# Fitting a nanobody to an Hpt domain

The target is an Hpt domain-containing protein from Phycisphaerales, and the sequence used here may cover just one domain of it. The binding site combines helical surfaces with a neighbouring loop.

Target sequence: MSACAIVRGQRGERAMSKQNVNGEPIHSLFADDPEMHELISYFVQELPDRARTVAELWRERNLEDLQRMAHQLKGACGGYGFTPVGVAAERLEDSLKSEADIDAIGEQVTQLIDLCRRVAA

Starting nanobody: EVQLVESGGGLVQAGGSLRLSCVASGIDISKTLYAWYRQPPGNERDWVATIHKSLSPSADSVKGRFTVSRDNAKNTLYLQMNSLEPEDTATYYCWDGDRNIWGQGTLVTVSS

The predicted pose of the binder on its target:
Amino acid sequence: MSACAIVRGQRGERAMSKQNVNGEPIHSLFADDPEMHELISYFVQELPDRARTVAELWRERNLEDLQRMAHQLKGACGGYGFTPVGVAAERLEDSLKSEADIDAIGEQVTQLIDLCRRVAA
Amino acid sequence: EVQLVESGGGLVQAGGSLRLSCVASGIDISKTLYAWYRQPPGNERDWVATIHKSLSPSADSVKGRFTVSRDNAKNTLYLQMNSLEPEDTATYYCWDGDRNIWGQGTLVTVSS
């Protein structure tokens, strides 16, 4: 298992270009380096599919797999320098581990999905 | 052939320090996105810290205690771990983000 493999899912071409998102785009800490552009772009293209998976797992109340997905997003976003997404994923993972109130978990899921939609290369 | 080899793990008391090394061969680390991850016993890998050029973000759980650095002349990445806690017990892995290559890991055990 690897950090890149952790973030790999089915690739979606409906990334940020198709969604009506609120708020400013979120860029990687490494975005100003042209040498990183292709690598960051690849990761960004994977995120809409992961956000869709988060939404599906929440809808199904599959909290075990939701926790695993949050953990994977935290690690991948840390590795590629998307700190706000990593922080949101960590908060969701921590709430799931501590069996926090279901309404709080739902709000954190919504926040994580919103942030994933705003990620840009 | 590209390889990453971690070393420096071992048994240490809580409050102690260790420095882990990751020696790269077959690549030039000065141009590569590198990170440290760790896998606690029975758990999935956790991100610890990334380094690329002058930027080295780290996870909140290790911020202020762990420092990532590199020595380009030795083609070696370092993780300096201070104020170790039992929760830091894990196998630590070096990761090449450009090529998605992992080392074999080095075990750190922190006893109370």
């Amino acid at each position: 298992m690897s950090a890149c493999a952790i973030v790999r899912g089915q690739r979606g071409e409906r990334a940020m270009s198709k969604q009506n998102v609120n708020g400013e785009p979120i860029h990687s800490l490494f975005a100003d380096d042209p040498e990183m552009h292709e690598l960051i772009s690849y990761f960004v293209q994977e995120l809409p599919d992961r956000a869709r998976t988060v939404a599906e797992l929440w809808r199904e109340r599959n909290l075990e797999d939701l926790q695993r997905m949050a953990h994977q997003l935290k690690g991948a976003c840390g590795g590629y320098g998307f700190t706000p997404v990593g922080v949101a994923a960590e908060r969701l993972e921590d709430s799931l581990k501590s069996e926090a109130d279901i309404d709080a978990i739902g709000e954190q899921v919504t926040q994580l999905i919103d942030l994933c939609r705003r990620v840009a290369a | 052939e590209v390889q990453l080899v971690e070393s420096g793990g071992g048994l240490v008391q809580a409050g102690g320090s260790l420095r882990l090394s990751c020696v790269a061969s077959g690549i030039d680390i000065s141009k590569t996105l590198y990170a440290w991850y760790r896998q606690p016993p029975g758990n999935e890998r956790d991100w610890v810290a990334t380094i690329h050029k002058s930027l080295s973000p780290s996870a909140d759980s290790v911020k202020g205690r762990f420092t990532v650095s590199r020595d380009n002349a030795k083609n070696t990445l370092y993780l300096q771990m201070n104020s170790l806690e039992p929760e830091d017990t894990a196998t630590y892995y070096c990761w090449d983000g450009d090529r998605n290559i992992w080392g074999q890991g080095t075990l750190v055990t922190v006893s109370s």

Numbering runs sequentially along each chain, not by an antibody scheme. On the target, the loop carries L29, F30, D32 and D33 and leads into a helix bearing E35, M36 and L39. Another helical stretch presents H71, K74, G75, G78, G79 and Y80. The starting nanobody meets the loop mainly through CDR2 and covers the glycine-rich stretch with framework residues Y37 and W47 and with W95 of CDR3.

All structures and binding effects described here are computed, not measured. Each variant is built on the best design so far, called the baseline, and compared with it.

## The CDRs around the target's F30, L39 and Y80

What happens when L33I in CDR1 is combined with G97R and N100G in CDR3? The predicted effect is strongly negative. The binder's L33 originally rests against target F30, L39 and Y80, while its G97 only grazes the last two and its N100 has no lasting partner. The variant cannot be placed reliably on the target, so no new contacts point to a culprit.

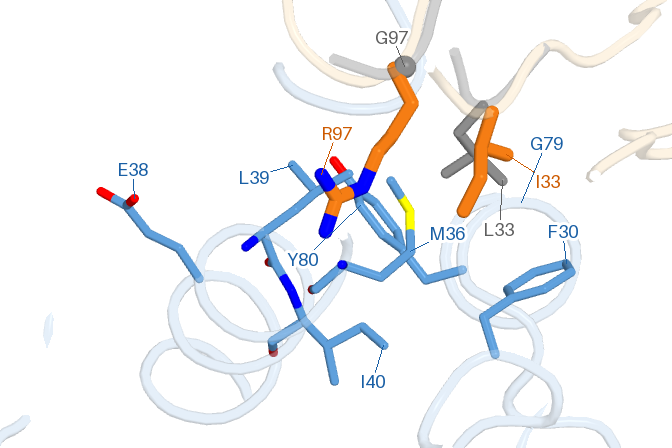
L33I and G97R overlaid on the baseline pose near target F30, L39 and Y80, with old side chains gray, new ones orange and target residues blue. In every panel, a dashed line is a polar contact in that particular model; a bond that most other predictions lack is treated as absent in the text.

How about S54G and L55K in CDR2, together with N100H? This variant ranks far worse. Of the three original residues, only L55 has a steady contact, with target F30. Disturbing it could matter, as could the flexibility a glycine adds, but without a dependable pose neither idea can be checked.

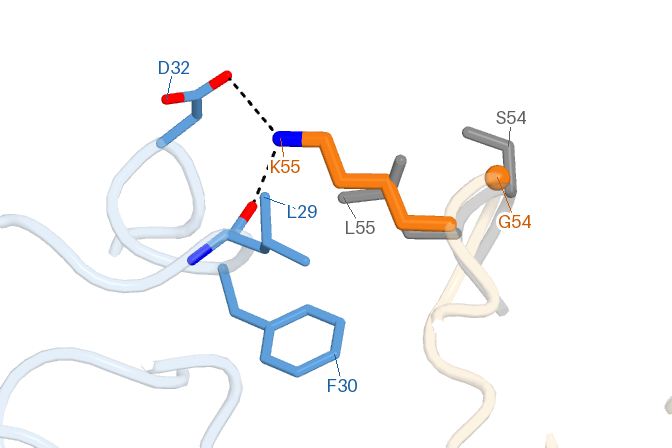
L55K and S54G beside target L29, F30 and D32.

What do the CDR3 changes G97V, D98W and N100Y do? They are predicted to diminish binding sharply. In the baseline, binder G97 and D98 just skim the surface around target L39. All three replacements are bulkier, and no trustworthy pose emerges, which may mean the loop cannot hold so much volume in its original shape.

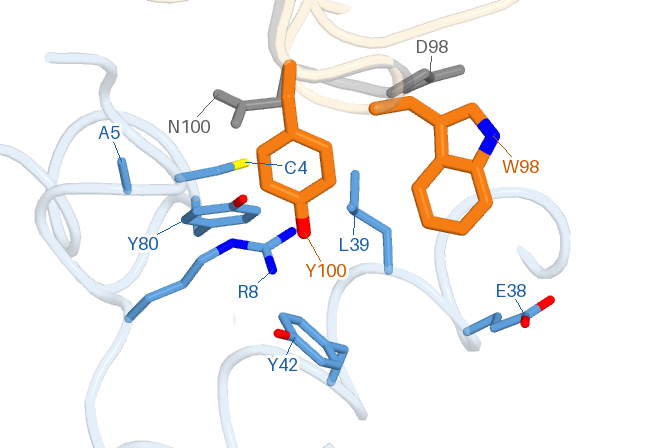
N100Y and D98W overlaid on the baseline pose, with target R8, L39, Y42 and Y80.

Does P57A in CDR2 make a difference? It is expected to hurt. The proline ring lies against target L29 and F30, whereas the smaller alanine only brushes L29. Binder T50 also loses its hydrogen bond to the backbone of target G79, suggesting that the effect spreads along CDR2.

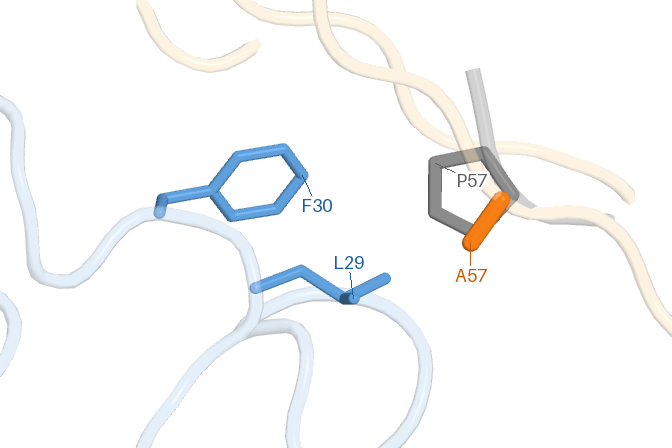
P57A next to target L29 and F30.

And L33I on its own? It ranks far worse. The leucine's contacts with target F30, L39 and Y80 give way to an uncertain placement of the whole binder. Isoleucine is similarly hydrophobic but branches closer to the backbone, so shape is the likely problem. This change alone could account for the first variant's result.

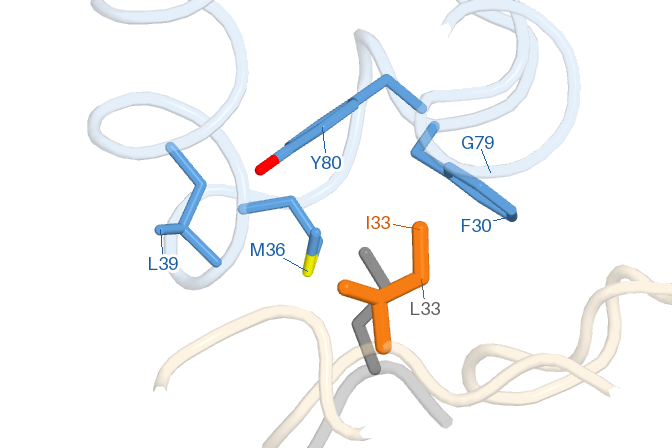
L33I among target F30, M36, L39 and Y80.

What comes of adding a methyl group to CDR3 with G97A? The predicted effect is large and positive, and this becomes the baseline. Where glycine hardly reached target L39 and Y80, alanine sits snugly against L39. It probably fills a small hydrophobic gap, and it may also steady the loop by restricting the backbone.

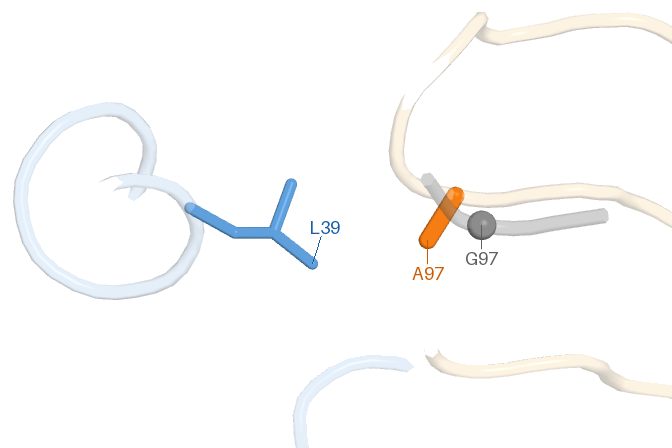
G97A beside target L39.

How does K53Y in CDR2 fare? It is expected to hurt a great deal. The lysine lies along target D33 and forms a salt bridge with it. Tyrosine cannot supply that positive charge, a plausible reason why the variant finds no well-defined position against this acidic loop.

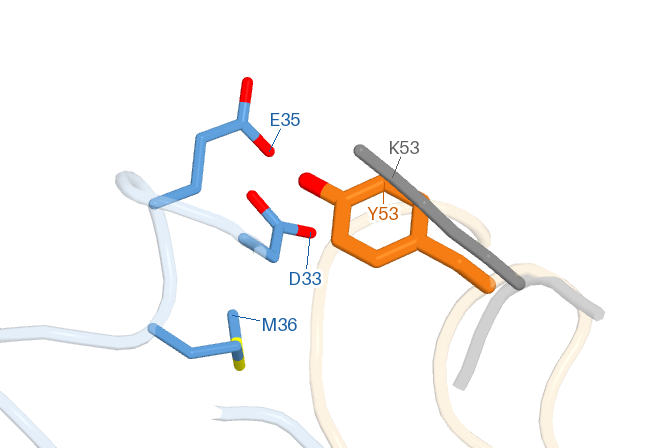
K53Y overlaid on the baseline pose, with target D33, E35 and M36.

What about trading one aromatic for another in CDR3, with W95Y? The variant ranks far worse. Tryptophan presses against target Y80, which the smaller tyrosine scarcely reaches. Binder L33 also loses its packing with target M36 and Y80, as does binder Y37 with target G75. The broad indole ring seems to support its neighbours' fit as well as its own.

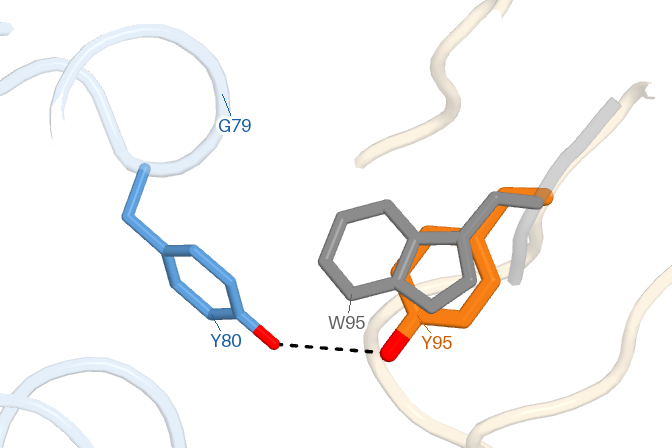
W95Y facing target G79 and Y80.

## CDR2 and the target's acidic loop

What is the joint effect of H52R, L55K and P57A in CDR2 and D98N in CDR3? The set is predicted to boost binding, and all four changes join the baseline. Arginine keeps the histidine's contacts with target F30 and M36 and replaces a hydrogen bond to target D33 with salt bridges to D33 and E35. Binder K55 still meets target F30, while adding a salt bridge to D32 and both packing and a backbone hydrogen bond with L29.

Binder A57 and N98 make only glancing contact, and binder L33 slips off target Y80. Better charge matching is the likeliest source of the gain, though no single change can take the credit. Both L55K and P57A appeared in earlier losing variants, so a change needs to be read in its context.

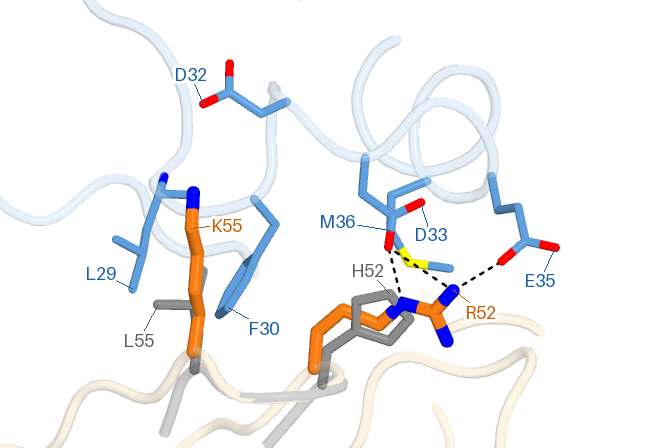
H52R and L55K with target L29, F30, D32, D33, E35 and M36.

Does S54E, in the middle of CDR2, matter? The predicted effect is about neutral, and the baseline stays. Neither serine nor glutamate holds a steady contact, which may be why the extra negative charge is tolerated. New contacts appear elsewhere, with target V7 and R8, but bring no clear gain.

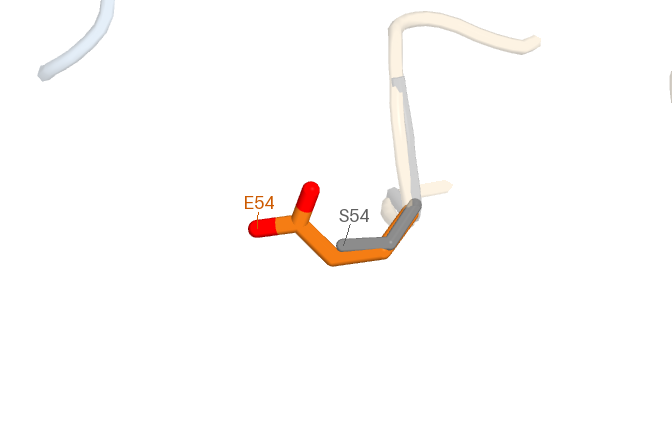
S54E, with no target residue near enough to draw.

Where do K31R in CDR1, R52L and N98D lead? Together they are predicted to diminish binding greatly. Binder positions 31 and 98 stay at the fringe of the interface. Leucine at 52 touches target F30, D33 and M36 but cannot form arginine's salt bridges, and binder W47 and T50 lose their hydrogen bonds to the backbone of target G78. These polar losses probably contribute.

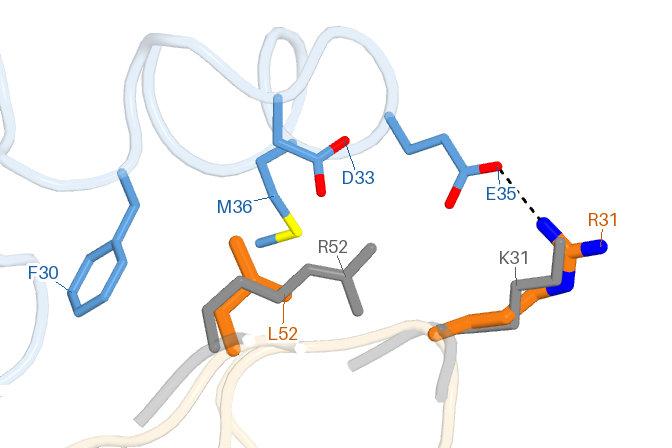
R52L and K31R near target F30, D33, E35 and M36.

What if R52H and S56A in CDR2 come with A97G and N100D in CDR3? The combination ranks far worse. Histidine offers a hydrogen bond to target D33 in place of salt bridges, while contacts at the other three positions hardly alter. Undoing two earlier changes, at 52 and 97, is the probable cost, and a new salt bridge from binder D46 to target K74 does not offset it.

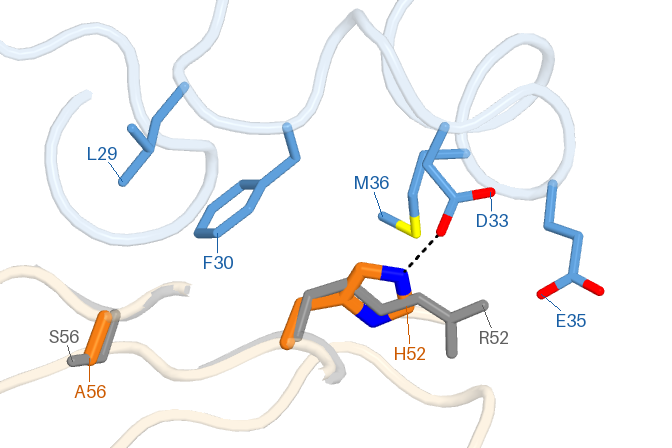
R52H and S56A with target L29, F30, D33 and E35.

## CDR1 beside the target's F30

How does the design respond to I29L, L33N and Y34L, all in CDR1? They are expected to help, and all three are carried forward. Binder positions 29 and 34 have no stable target contact before or after. Asparagine at 33 stays against target F30, gives up L39 and gains a hydrogen bond to target D33. Like leucine, and unlike isoleucine, it is unbranched next to the backbone, which may be why it fits.

The whole pose also shifts. Binder D46 gains a salt bridge with target K74 but approaches the like-charged E93, while binder T50 lets go of target G79 and binder R52 loses its bridge to target E35. With so much moving, the gain cannot be pinned on one change.

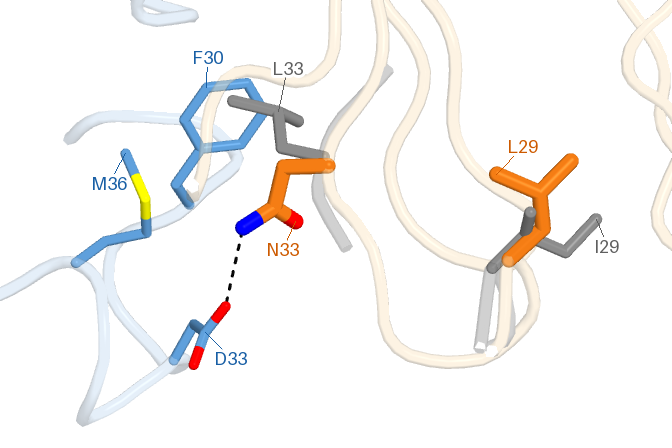
L33N and I29L near target F30, D33 and M36, with the old binder overlaid on the new pose.

## CDR2 and CDR3 around the target's D33

What does R52I do in this setting? Its predicted effect is strongly negative. The arginine now lies against target F30 and D33 and forms salt bridges with D32 and D33. Isoleucine is short and uncharged, and the variant has no reliable pose, suggesting that hydrophobic bulk is not enough here.

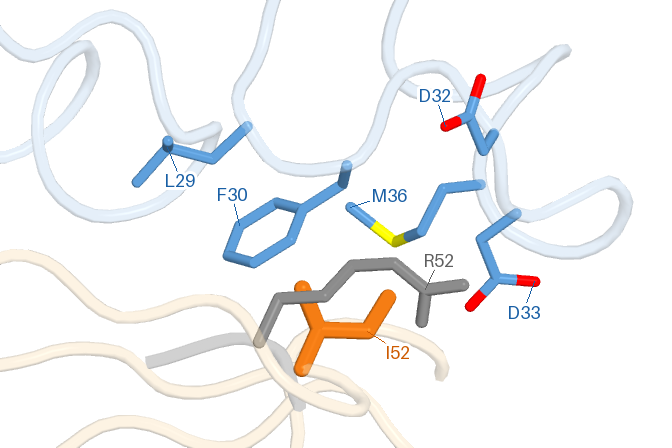
R52I beside target F30, D32 and D33.

And K31T with T50V and R52K? This set ranks far worse. Lysine at 52 keeps the charge and the contact with target F30, yet makes neither salt bridge. Valine at 50 lacks the hydroxyl for a hydrogen bond to the backbone of target G78, and binder W47 loses its bond there too. Binder position 31 remains marginal, so either CDR2 change, or both, could be responsible.

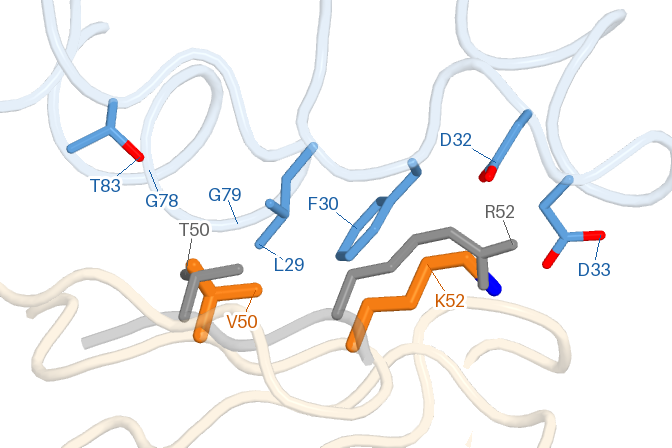
R52K and T50V with target F30, D32, D33 and G78.

What follows from N98K in CDR3? Predicted binding is essentially unchanged, so the baseline keeps asparagine. Its hydrogen bonds to target D33 and E35 become salt bridges with lysine, and contact with target M36 persists. The cost of pulling water off the charges and ordering a long side chain may cancel the added attraction.

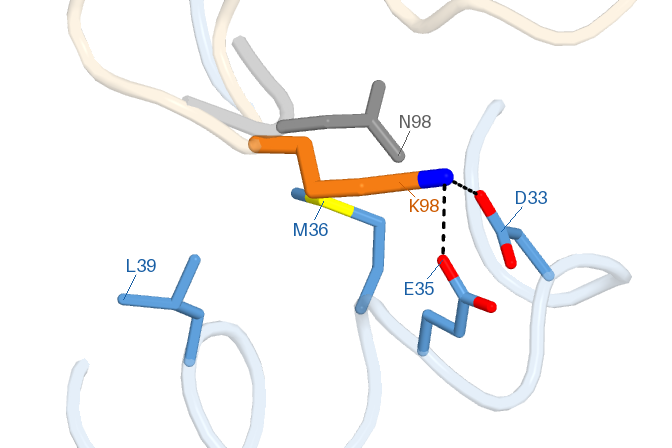
N98K near target D33, E35 and M36, with the old binder overlaid on the new pose.

How does an aromatic ring do in CDR2, with R52Y? It is expected to hurt badly. Tyrosine preserves the packing with target F30 and D33 but loses the salt bridges to D32 and D33. As a lone change, it gives the clearest sign that arginine's charged tip matters.

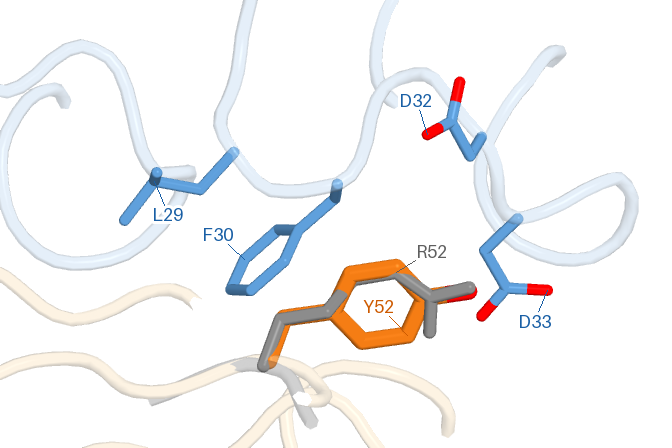
R52Y alongside target L29, F30, D32 and D33.

What about I51P, one position earlier? The predicted effect is heavily negative. The isoleucine makes only faint contact with target F30, so lost packing hardly explains why the variant cannot be placed with confidence. Proline removes a backbone hydrogen bond donor and may distort the strand that positions binder T50 and R52.

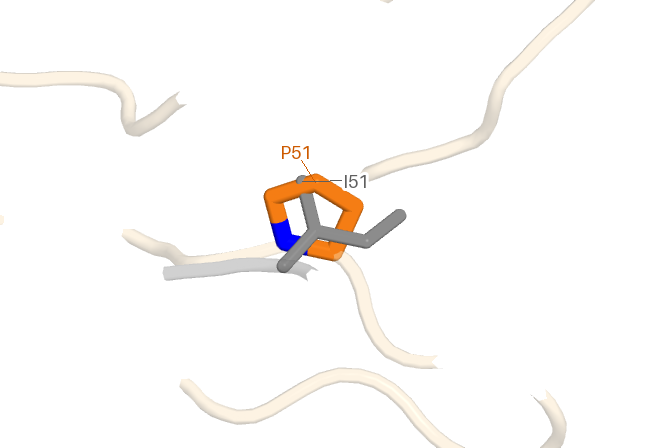
I51P overlaid on the baseline pose, with no target residue near enough to draw.

## The whole interface

The best design carries I29L, L33N, Y34L, H52R, L55K, P57A, G97A and D98N. It ranks far better than the starting nanobody, and its interface is predicted with confidence.

Its sequence: EVQLVESGGGLVQAGGSLRLSCVASGIDLSKTNLAWYRQPPGNERDWVATIRKSKSASADSVKGRFTVSRDNAKNTLYLQMNSLEPEDTATYYCWDANRNIWGQGTLVTVSS

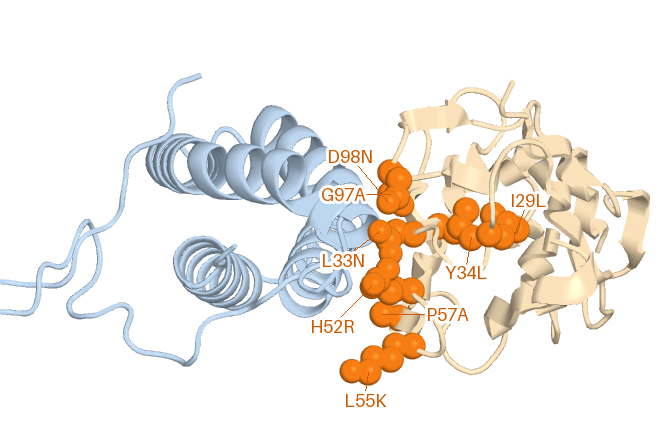
The whole complex, with the target pale blue, the binder pale orange and side chains that differ from the start as orange spheres.

At the target's acidic loop, the predictions favor positive charges and hydrogen bond donors. Binder R52 is central, lying against target F30 while pairing with D32 and D33, and every variant that replaces it ranks far worse. Binder K53 adds a salt bridge to target D32, and binder N33 and N98 hydrogen bond to target D33. Lysine serves about as well as asparagine at 98.

Along the glycine-rich helix, the predictions favor broad aromatics and bonds to the exposed backbone. Binder Y37 bonds to target G75, binder W47 and T50 bond to target G78, and binder W95 covers target G79 and Y80. Nearby, binder position 97 does best with a small alanine, although larger residues appear there only in combinations.

The predictions argue against uncharged replacements for the binder's R52 or K53, isoleucine at 33, tyrosine at 95, proline at 51 and several bulky additions to CDR3 at once. This target appears to want a close fit around its F30 and its glycines, with long, positively charged side chains reaching its aspartates.